User: The target is a nicotinamidase from Actinomycetes, with this sequence: MTRALIVVDVQNDFCEGGALAVAGGAAVAGAITGYLREHADRYATVVATRDWHRGLPDTNDGHFASGADPDYVSTWPEHCVAGTPGAELHPDLRLPDGTLAVVKGEGRQDYSGFSGRVVDAAQPDLAASLRAAGVTEVDVVGLATDHCVAATAWDARAAGFGVRVLTDLTAAVAAPTAVAALTRLAQAGVELATR

The starting design is an 88-residue minibinder: GRKKDTEVTFSFEKEDDRIVLKARLDDEDAEVLEDVDFEVEREEEDDSVTLTIYIPKEKVEDIDDFIEKLGEILVMDPDIVKMMLKSL

Computed backbone of the complex, before any changes:
Amino acid sequence: MTRALIVVDVQNDFCEGGALAVAGGAAVAGAITGYLREHADRYATVVATRDWHRGLPDTNDGHFASGADPDYVSTWPEHCVAGTPGAELHPDLRLPDGTLAVVKGEGRQDYSGFSGRVVDAAQPDLAASLRAAGVTEVDVVGLATDHCVAATAWDARAAGFGVRVLTDLTAAVAAPTAVAALTRLAQAGVELATR
Amino acid sequence: GRKKDTEVTFSFEKEDDRIVLKARLDDEDAEVLEDVDFEVEREEEDDSVTLTIYIPKEKVEDIDDFIEKLGEILVMDPDIVKMMLKSL
């Protein structure tokens, strides 16, 4: 079996001090770095996804709240605007050379890394790129358990990959949404694991 | 506590009146989880044990000690573990 690691959205805006901070986000960045230093040999391919939105006023298909307060379900504060420090990967996240970069949410709501594009690649589709590398299994880590991690794991499973979420290398926005997301994933055959 | 040598993997499924927990873990953690009044199946592998634990749904409110032990092994808040078991 050939395995990839998908590191979801470990970006400054999703970590402490950011526009849409997830508690524990910076710690997840460091934990993933430590994990890869010890276990990178488990993976034929490492992928890092990033939200890469347009700034306000919203032209990301309604992703950012316009004039009203965000509801944190379908509308969000401005975050991860392309070319800003908020959209950069957290500095404690250190990835191997050759890591595939995926950007998503370019004028769109995209939660899943599989809805994005592989940057500077002949094959911009993530699923096709992974298959071309012989990948059959993926591990998913990053931010947030209940949102982009879950959406990415779901789409990986729907695309036919064997999927694990390494739950101790993720951080959730809220307990109720984490429960709903993890339960739905488990029911779809996604394996939950610890590093 | 975290263990370096063996990954812990787990899944939850609904089976009629029971929740089926399948976990792959080291022998020490397996011994902790299998000390229960429910049905447990154990499979030995090289450096790991696979447990299949059949948790009656009516017992979920009465097994907080097991849920806390499971949360420690899975590195997951036991309140989240309990909510997952109840939501199935």

Where do the two meet?

Advisor: All structures and binding outcomes here are predictions from modeled complexes, not measurements. The binder's first strand pairs with the target's last, with backbone hydrogen bonds from binder Val8 to target Thr194 and from binder Phe10 to target Leu192. Alongside, binder Thr9 rests on target Glu191 and Ala193, and binder Glu7 forms salt bridges with target Arg42 and Arg164.

The binder's third helix lays Ile80, Met83, Met84, Ser87 and Leu88 against a target helix bearing Val179, Leu182, Thr183 and Gln187. In the preceding loop, binder Val75 and Met76 cover target Thr167, Asp168 and Thr194.

User: Take the starting design as the current lead, with every substitution made in the binder. After Asp16Gly, is it predicted to attach to the target better?

Advisor: No, about as before. Binder position 16 lies in a loop and has no lasting contact with the target as either aspartate or glycine, so losing the charge appears to matter little. The lead keeps Asp16.

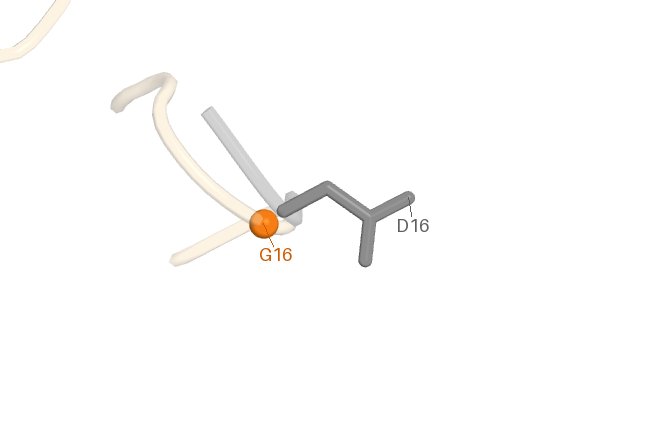
Asp16Gly, with no target residue near enough to draw; close-ups show the old side chain in gray, the new in orange and target residues in blue. Throughout, dashed lines are the polar contacts of just the one model drawn; the text counts only contacts that most of the models share.

User: Tell me if Thr9Asn compromises predicted binding.

Advisor: Yes, it does. Binder Thr9, in the pairing strand, sits against target Glu191 and Ala193, while the asparagine variant cannot be placed reliably on the target. Threonine branches at its beta carbon, which suits a strand, and asparagine may support that shape less well. Thr9 stays.

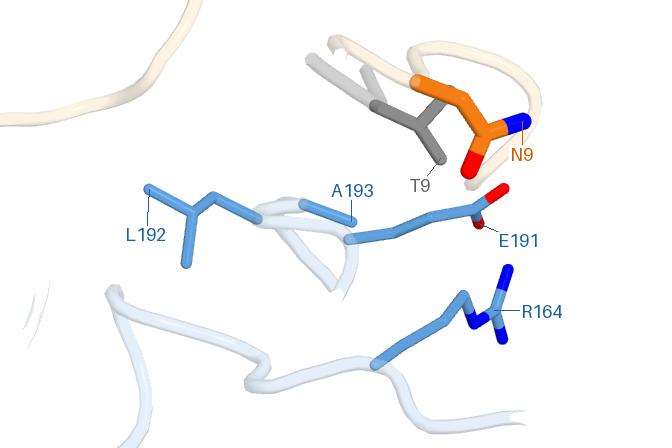
Thr9Asn, with target Arg164, Glu191, Leu192 and Ala193.

User: Is the Val8Ile variant predicted to be the better binder?

Advisor: No, it is predicted to be comparable. Both residues make the backbone hydrogen bond to target Thr194, and both are beta-branched and hydrophobic, which probably explains the tolerance. Binder Ser87 loses its hydrogen bond to target Thr183 at no evident cost. The lead is unchanged.

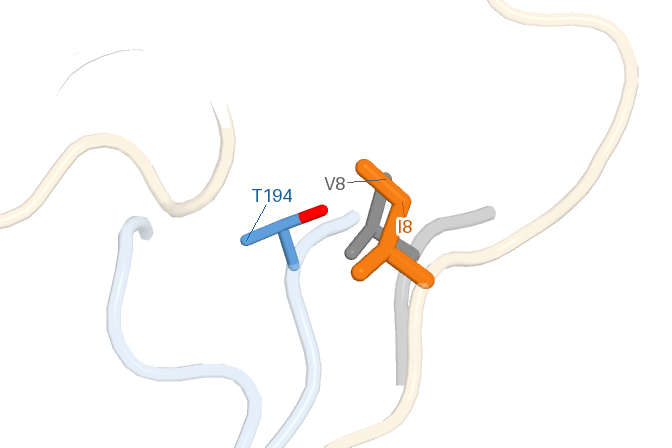
Val8Ile beside target Thr194.

User: Is the Arg24Lys variant expected to bind more tightly than the current lead?

Advisor: No, predicted binding is essentially unchanged. Binder Arg24, on the second strand, lies close to the like charge of target Arg164. Lysine has no steady contact there, though it is still positive. Easing that close approach brings no clear benefit, so Arg24 remains.

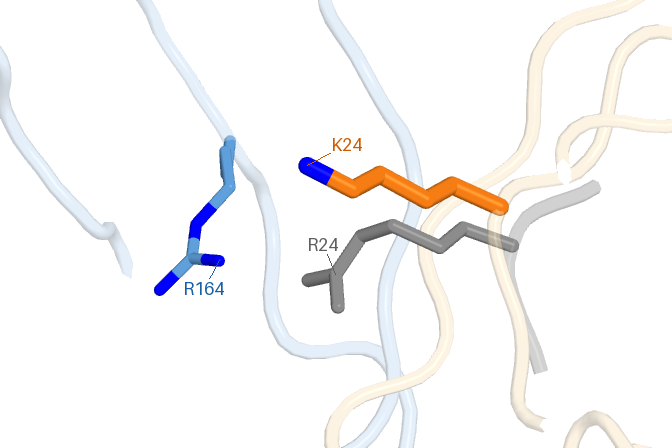
Arg24Lys near target Arg164.

User: What outcome would you anticipate from Asp77Glu?

Advisor: Essentially no change in predicted binding. This binder loop residue follows Val75 and Met76, but neither acid engages the target consistently. The substitution keeps the charge, adds a little reach and is not carried forward.

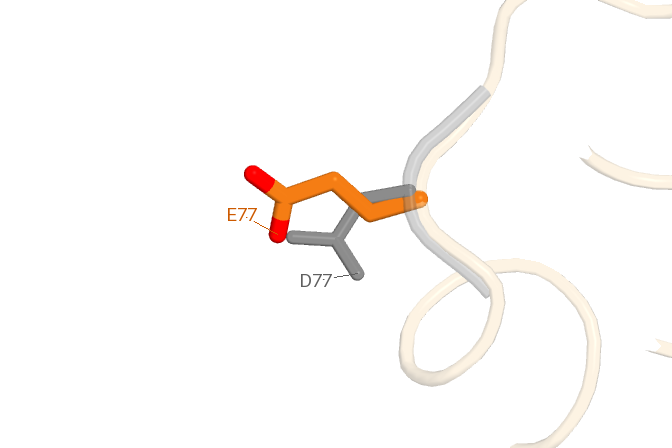
Asp77Glu, with no target residue close enough to be shown.

User: Is the binder improved by Glu7Lys?

Advisor: It appears so, and the predicted gain is large. Binder Glu7 gives up its salt bridges with target Arg42 and Arg164, and Lys7 makes backbone hydrogen bonds with target Thr194 and Arg195. Binder Asp5 now pairs with target Arg164 and forms a backbone hydrogen bond to target Arg42, while binder Thr6 settles on target Ala193. The bond from binder Ser87 to target Thr183 drops out.

The likely gain is longer strand pairing, with Asp5 taking over as the acidic partner. A salt bridge can look valuable and still hold a segment in a less favorable arrangement. This variant becomes the current lead.

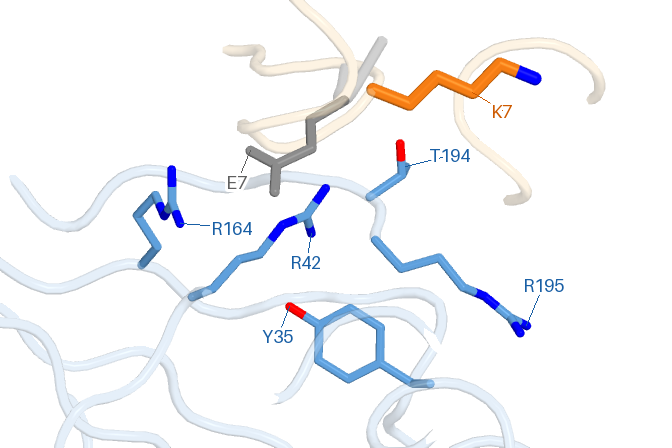
Glu7Lys, with target Tyr35, Arg42, Arg164, Thr194 and Arg195.

User: After Met84Ala, does the modeled binder attach better?

Advisor: No, it is predicted to attach far less well. Met84 reaches from the binder's third helix onto target Val179, and with alanine no dependable pose emerges. A methyl group probably leaves a gap where the long, flexible side chain fills the space between the helices. Met84 is retained.

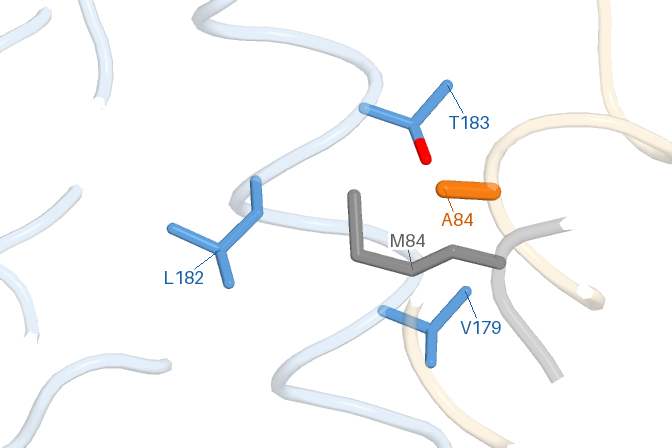
Met84Ala facing target Val179, Leu182 and Thr183.

User: Tell me whether Phe10Asn harms binding in the prediction.

Advisor: Yes, severely. Binder Phe10 bonds to target Leu192 through the backbone and lies against target Leu192 and Ala193. With asparagine, the binder's placement becomes uncertain. Asparagine has the same backbone groups, so the loss likely comes from putting a small polar amide where a hydrophobic ring fits. The substitution is dropped.

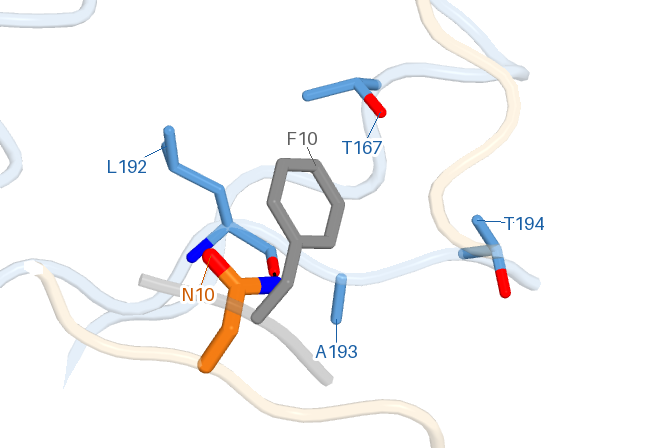
Phe10Asn, with target Thr167, Leu192, Ala193 and Thr194.

User: Is Phe10Trp predicted to make the better binder?

Advisor: Yes, it is predicted to be better. Binder Trp10 keeps the backbone bond and the packing with target Leu192, though not the contact with target Ala193. Binder Phe12 gains contact with target Ala186, and binder Met76 with target Thr167. Meanwhile binder Val8 stops packing against target Thr194, and binder Arg24 again approaches target Arg164.

The larger ring may seat the neighboring side chains more snugly. Together with the asparagine result, this suggests a need for aromatic bulk. Trp10 joins Lys7 in the current lead.

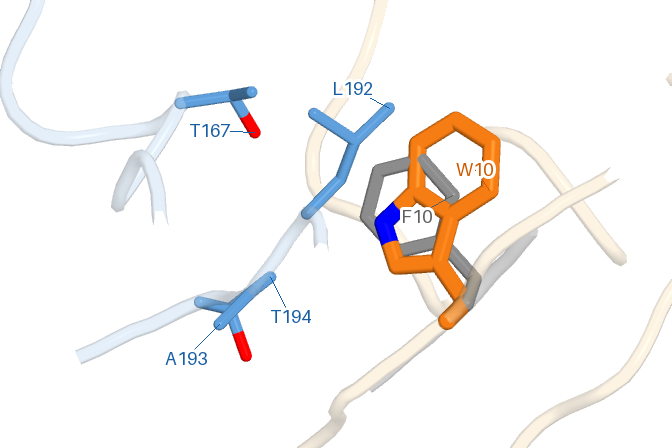
Phe10Trp, with target Thr167, Leu192, Ala193 and Thr194.

User: Does the Thr9Ile variant bind more tightly than the current lead in the model?

Advisor: No, predicted binding is weaker. Both side chains rest on target Glu191, so the contacts do not explain the difference. Isoleucine keeps the branching but lacks the hydroxyl, while asparagine is polar but lacks the branching. The position may need both features, and Thr9 stays.

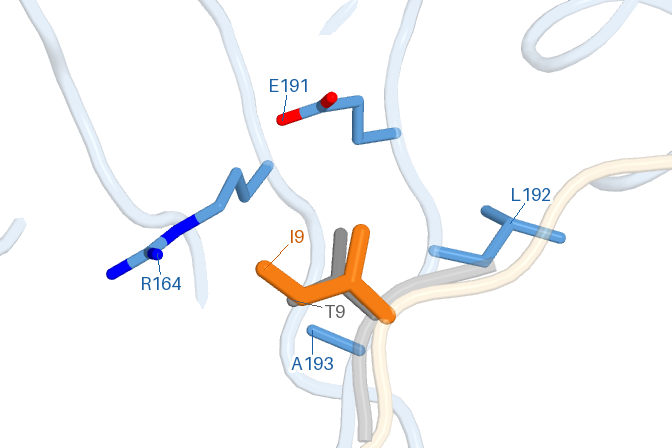
Thr9Ile, with target Arg164, Glu191, Leu192 and Ala193.

User: What would you expect from Ser87Glu?

Advisor: A decline in predicted binding. In the current lead, Ser87 on the binder's third helix again hydrogen-bonds to target Thr183, whereas glutamate only grazes target Val179 and Thr183. Binder Trp10 picks up target Thr167 and Ala193, but binder Phe12 loses target Ala186. A short hydroxyl seems to fit this largely nonpolar surface better than a long, charged side chain, so Ser87 is kept.

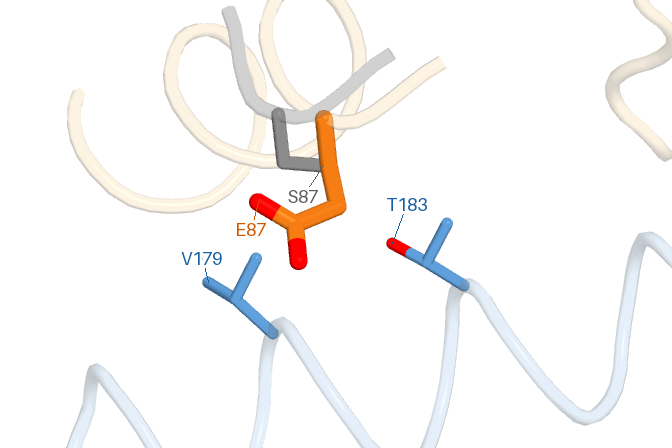
Ser87Glu facing target Val179 and Thr183.

User: Does Phe12Gln improve the binder?

Advisor: It appears not; predicted binding worsens sharply. Phe12, on the binder's first strand, leans on Thr183 and Ala186 of the target's helix. The glutamine variant has no well-defined position on the target. A polar amide is probably a poor cover for this patch, and the lead keeps Phe12.

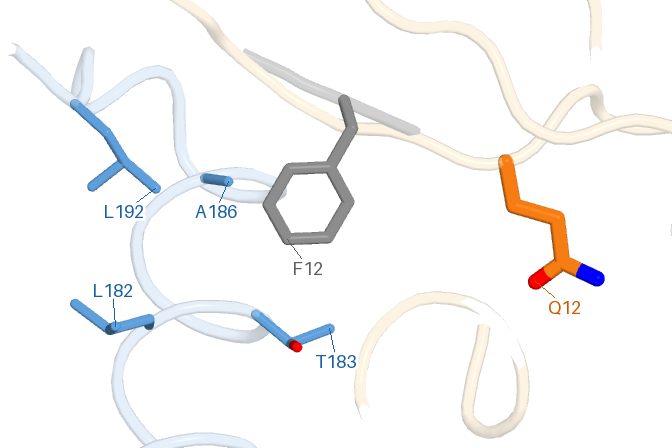
Phe12Gln laid onto the earlier design's pose, with target Leu182, Thr183, Ala186 and Leu192.

User: After Val8Ala, is attachment predicted to be better than before?

Advisor: No, it is predicted to be worse. Binder Ala8 retains valine's hydrogen bonds with target Thr194, and binder Thr6 even gains contact with target Arg195, so lost contacts are not the explanation. Alanine is smaller and less inclined to form a strand, which may leave this segment less firmly shaped. Val8 remains.

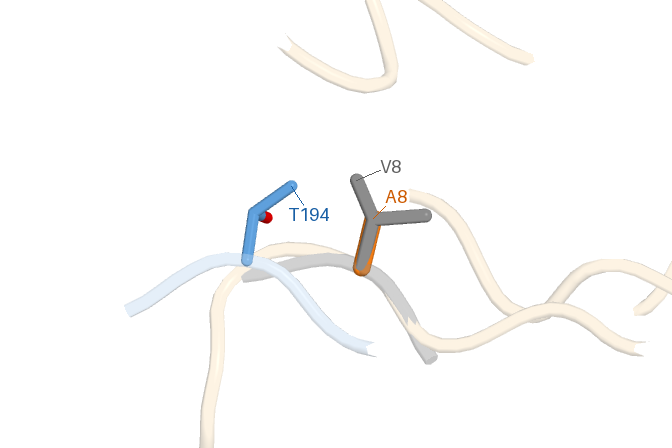
Val8Ala beside target Thr194.

User: Tell me if Lys4Gln compromises the computed binding.

Advisor: Yes, it is compromised. Lys4, in the binder's opening loop, only brushes target Arg42, and glutamine just as lightly touches target Arg3 and Arg164. Binder Trp10 gains target Thr167, Ala193 and Thr194, while binder Met76 loses target Thr167. These shifts give no clear reason for the decline, and removing a positive charge near arginines might have been expected to help. Lys4 stays.

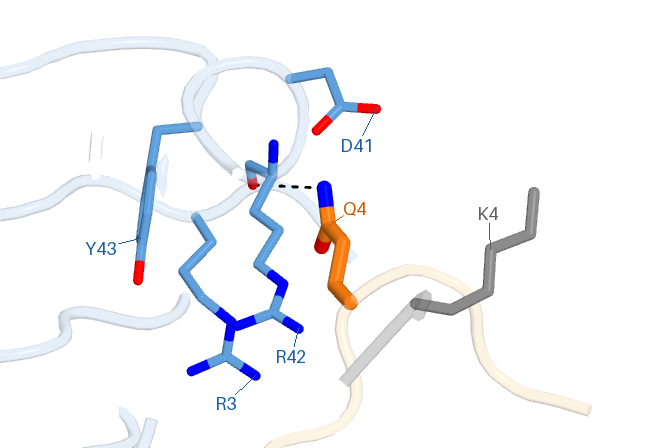
Lys4Gln, with target Arg3, Asp41, Arg42 and Tyr43.

User: Is the Val8Leu variant the better binder by prediction?

Advisor: No, it is predicted to be far worse. Binder Leu8 keeps the backbone pairing with target Thr194 but loses valine's additional hydrogen bond to it. Binder Lys7 also loses its backbone bond to that residue, binder Thr6 leaves target Ala193, and binder Thr9 moves from target Glu191 to Ala193.

Leucine branches one carbon farther out than valine and seems to disturb the paired strands. With isoleucine tolerated in the starting design and alanine unfavorable, beta branching looks more important than size. Val8 is kept.

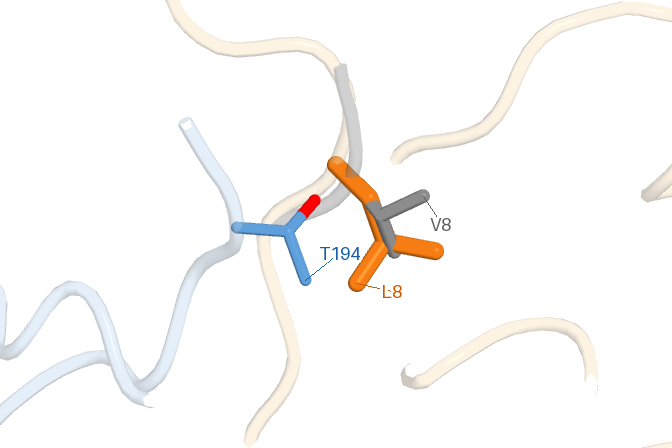
Val8Leu beside target Thr194.

User: Is the Ser11Thr variant expected to hold the target more tightly than the current lead?

Advisor: Yes, it is predicted to bind more tightly. Binder Ser11 has no persistent target contact, and threonine makes only a glancing one with target Val190. That seems too little to explain the gain. More plausibly, beta branching steadies the strand between binder Trp10 and Phe12. Thr11 enters the current lead alongside Lys7 and Trp10.

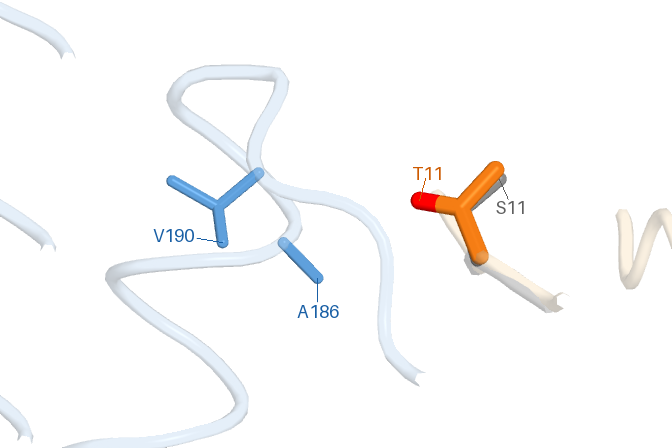
Ser11Thr, with target Ala186 and Val190.

User: With Thr11 in place, what would you anticipate from Thr9Ile?

Advisor: A predicted decline, as before. Binder Ile9 still lies against target Glu191, but this time binder Thr6 loses its hydrogen bond to target Arg164 and its contact with target Ala193. The bulkier, nonpolar side chain may unsettle the start of the strand. Thr9 is retained.

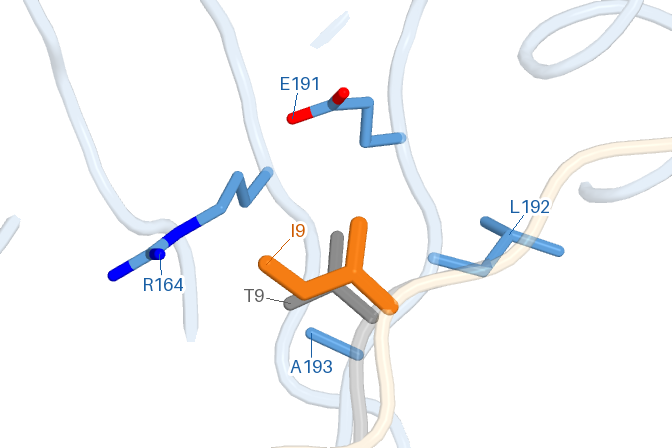
Thr9Ile in the Thr11 design, with target Arg164, Glu191, Leu192 and Ala193.

User: Is this binder improved by Phe12Leu?

Advisor: It appears not; predicted binding stays about the same. Binder Phe12 sits against target Thr183 and Ala186, whereas leucine only skims target Ala186 and Gln187. Binder Lys4 gains a backbone hydrogen bond to target Arg42. Since leucine is tolerated and glutamine is not, hydrophobic character probably matters more here than a ring. The lead keeps Phe12.

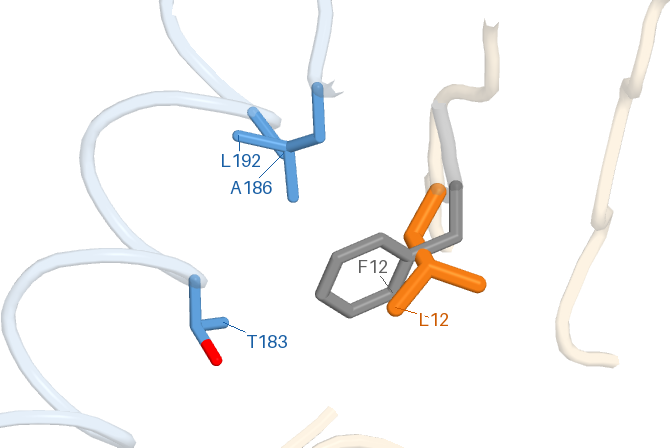
Phe12Leu, with target Thr183, Ala186 and Leu192.

User: Which design is best overall?

Advisor: The Glu7Lys/Phe10Trp/Ser11Thr variant, which is predicted to bind far better than the starting design and has a confidently modeled interface. Its sequence is: GRKKDTKVTWTFEKEDDRIVLKARLDDEDAEVLEDVDFEVEREEEDDSVTLTIYIPKEKVEDIDDFIEKLGEILVMDPDIVKMMLKSL

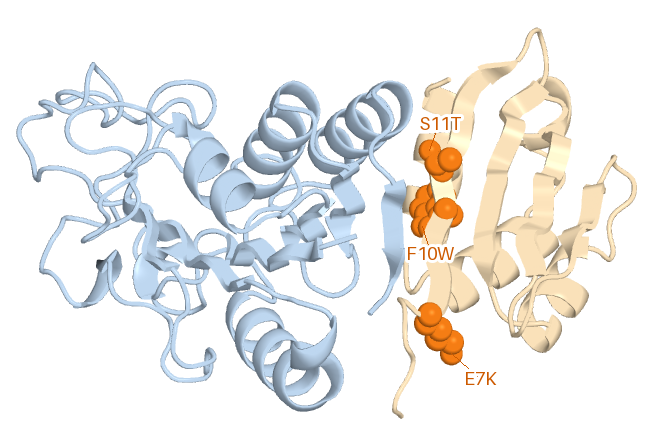
The whole final complex, with the target in pale blue, the binder in pale orange and the side chains that differ from the start as orange spheres.

User: What does this target want from a binder?

Advisor: The predictions favor a well-formed strand paired with the target's Leu192 to Arg195 stretch. In the binder, that means lysine over glutamate at position 7, a beta-branched hydrophobic residue at 8 and threonine at 9 and 11. Position 10 favors a large aromatic against target Leu192, with tryptophan the best tried, and position 12 a hydrophobic side chain by target Ala186. Ahead of the strand, binder Asp5 and Thr6 engage target Arg164, and lysine does better than glutamine at position 4.

On the binder's helix, the predictions favor the long nonpolar Met84 against target Val179 and Leu182, and the small hydroxyl of Ser87 at target Thr183. Binder Val75, Met76, Ile80, Met83 and Leu88 add packing, though no trial tests them. The substitutions at 16, 24 and 77 make little difference.

The models argue against polar amides at binder positions 10 and 12, alanine or leucine at 8, asparagine or isoleucine at 9, alanine at 84 and glutamate at 87.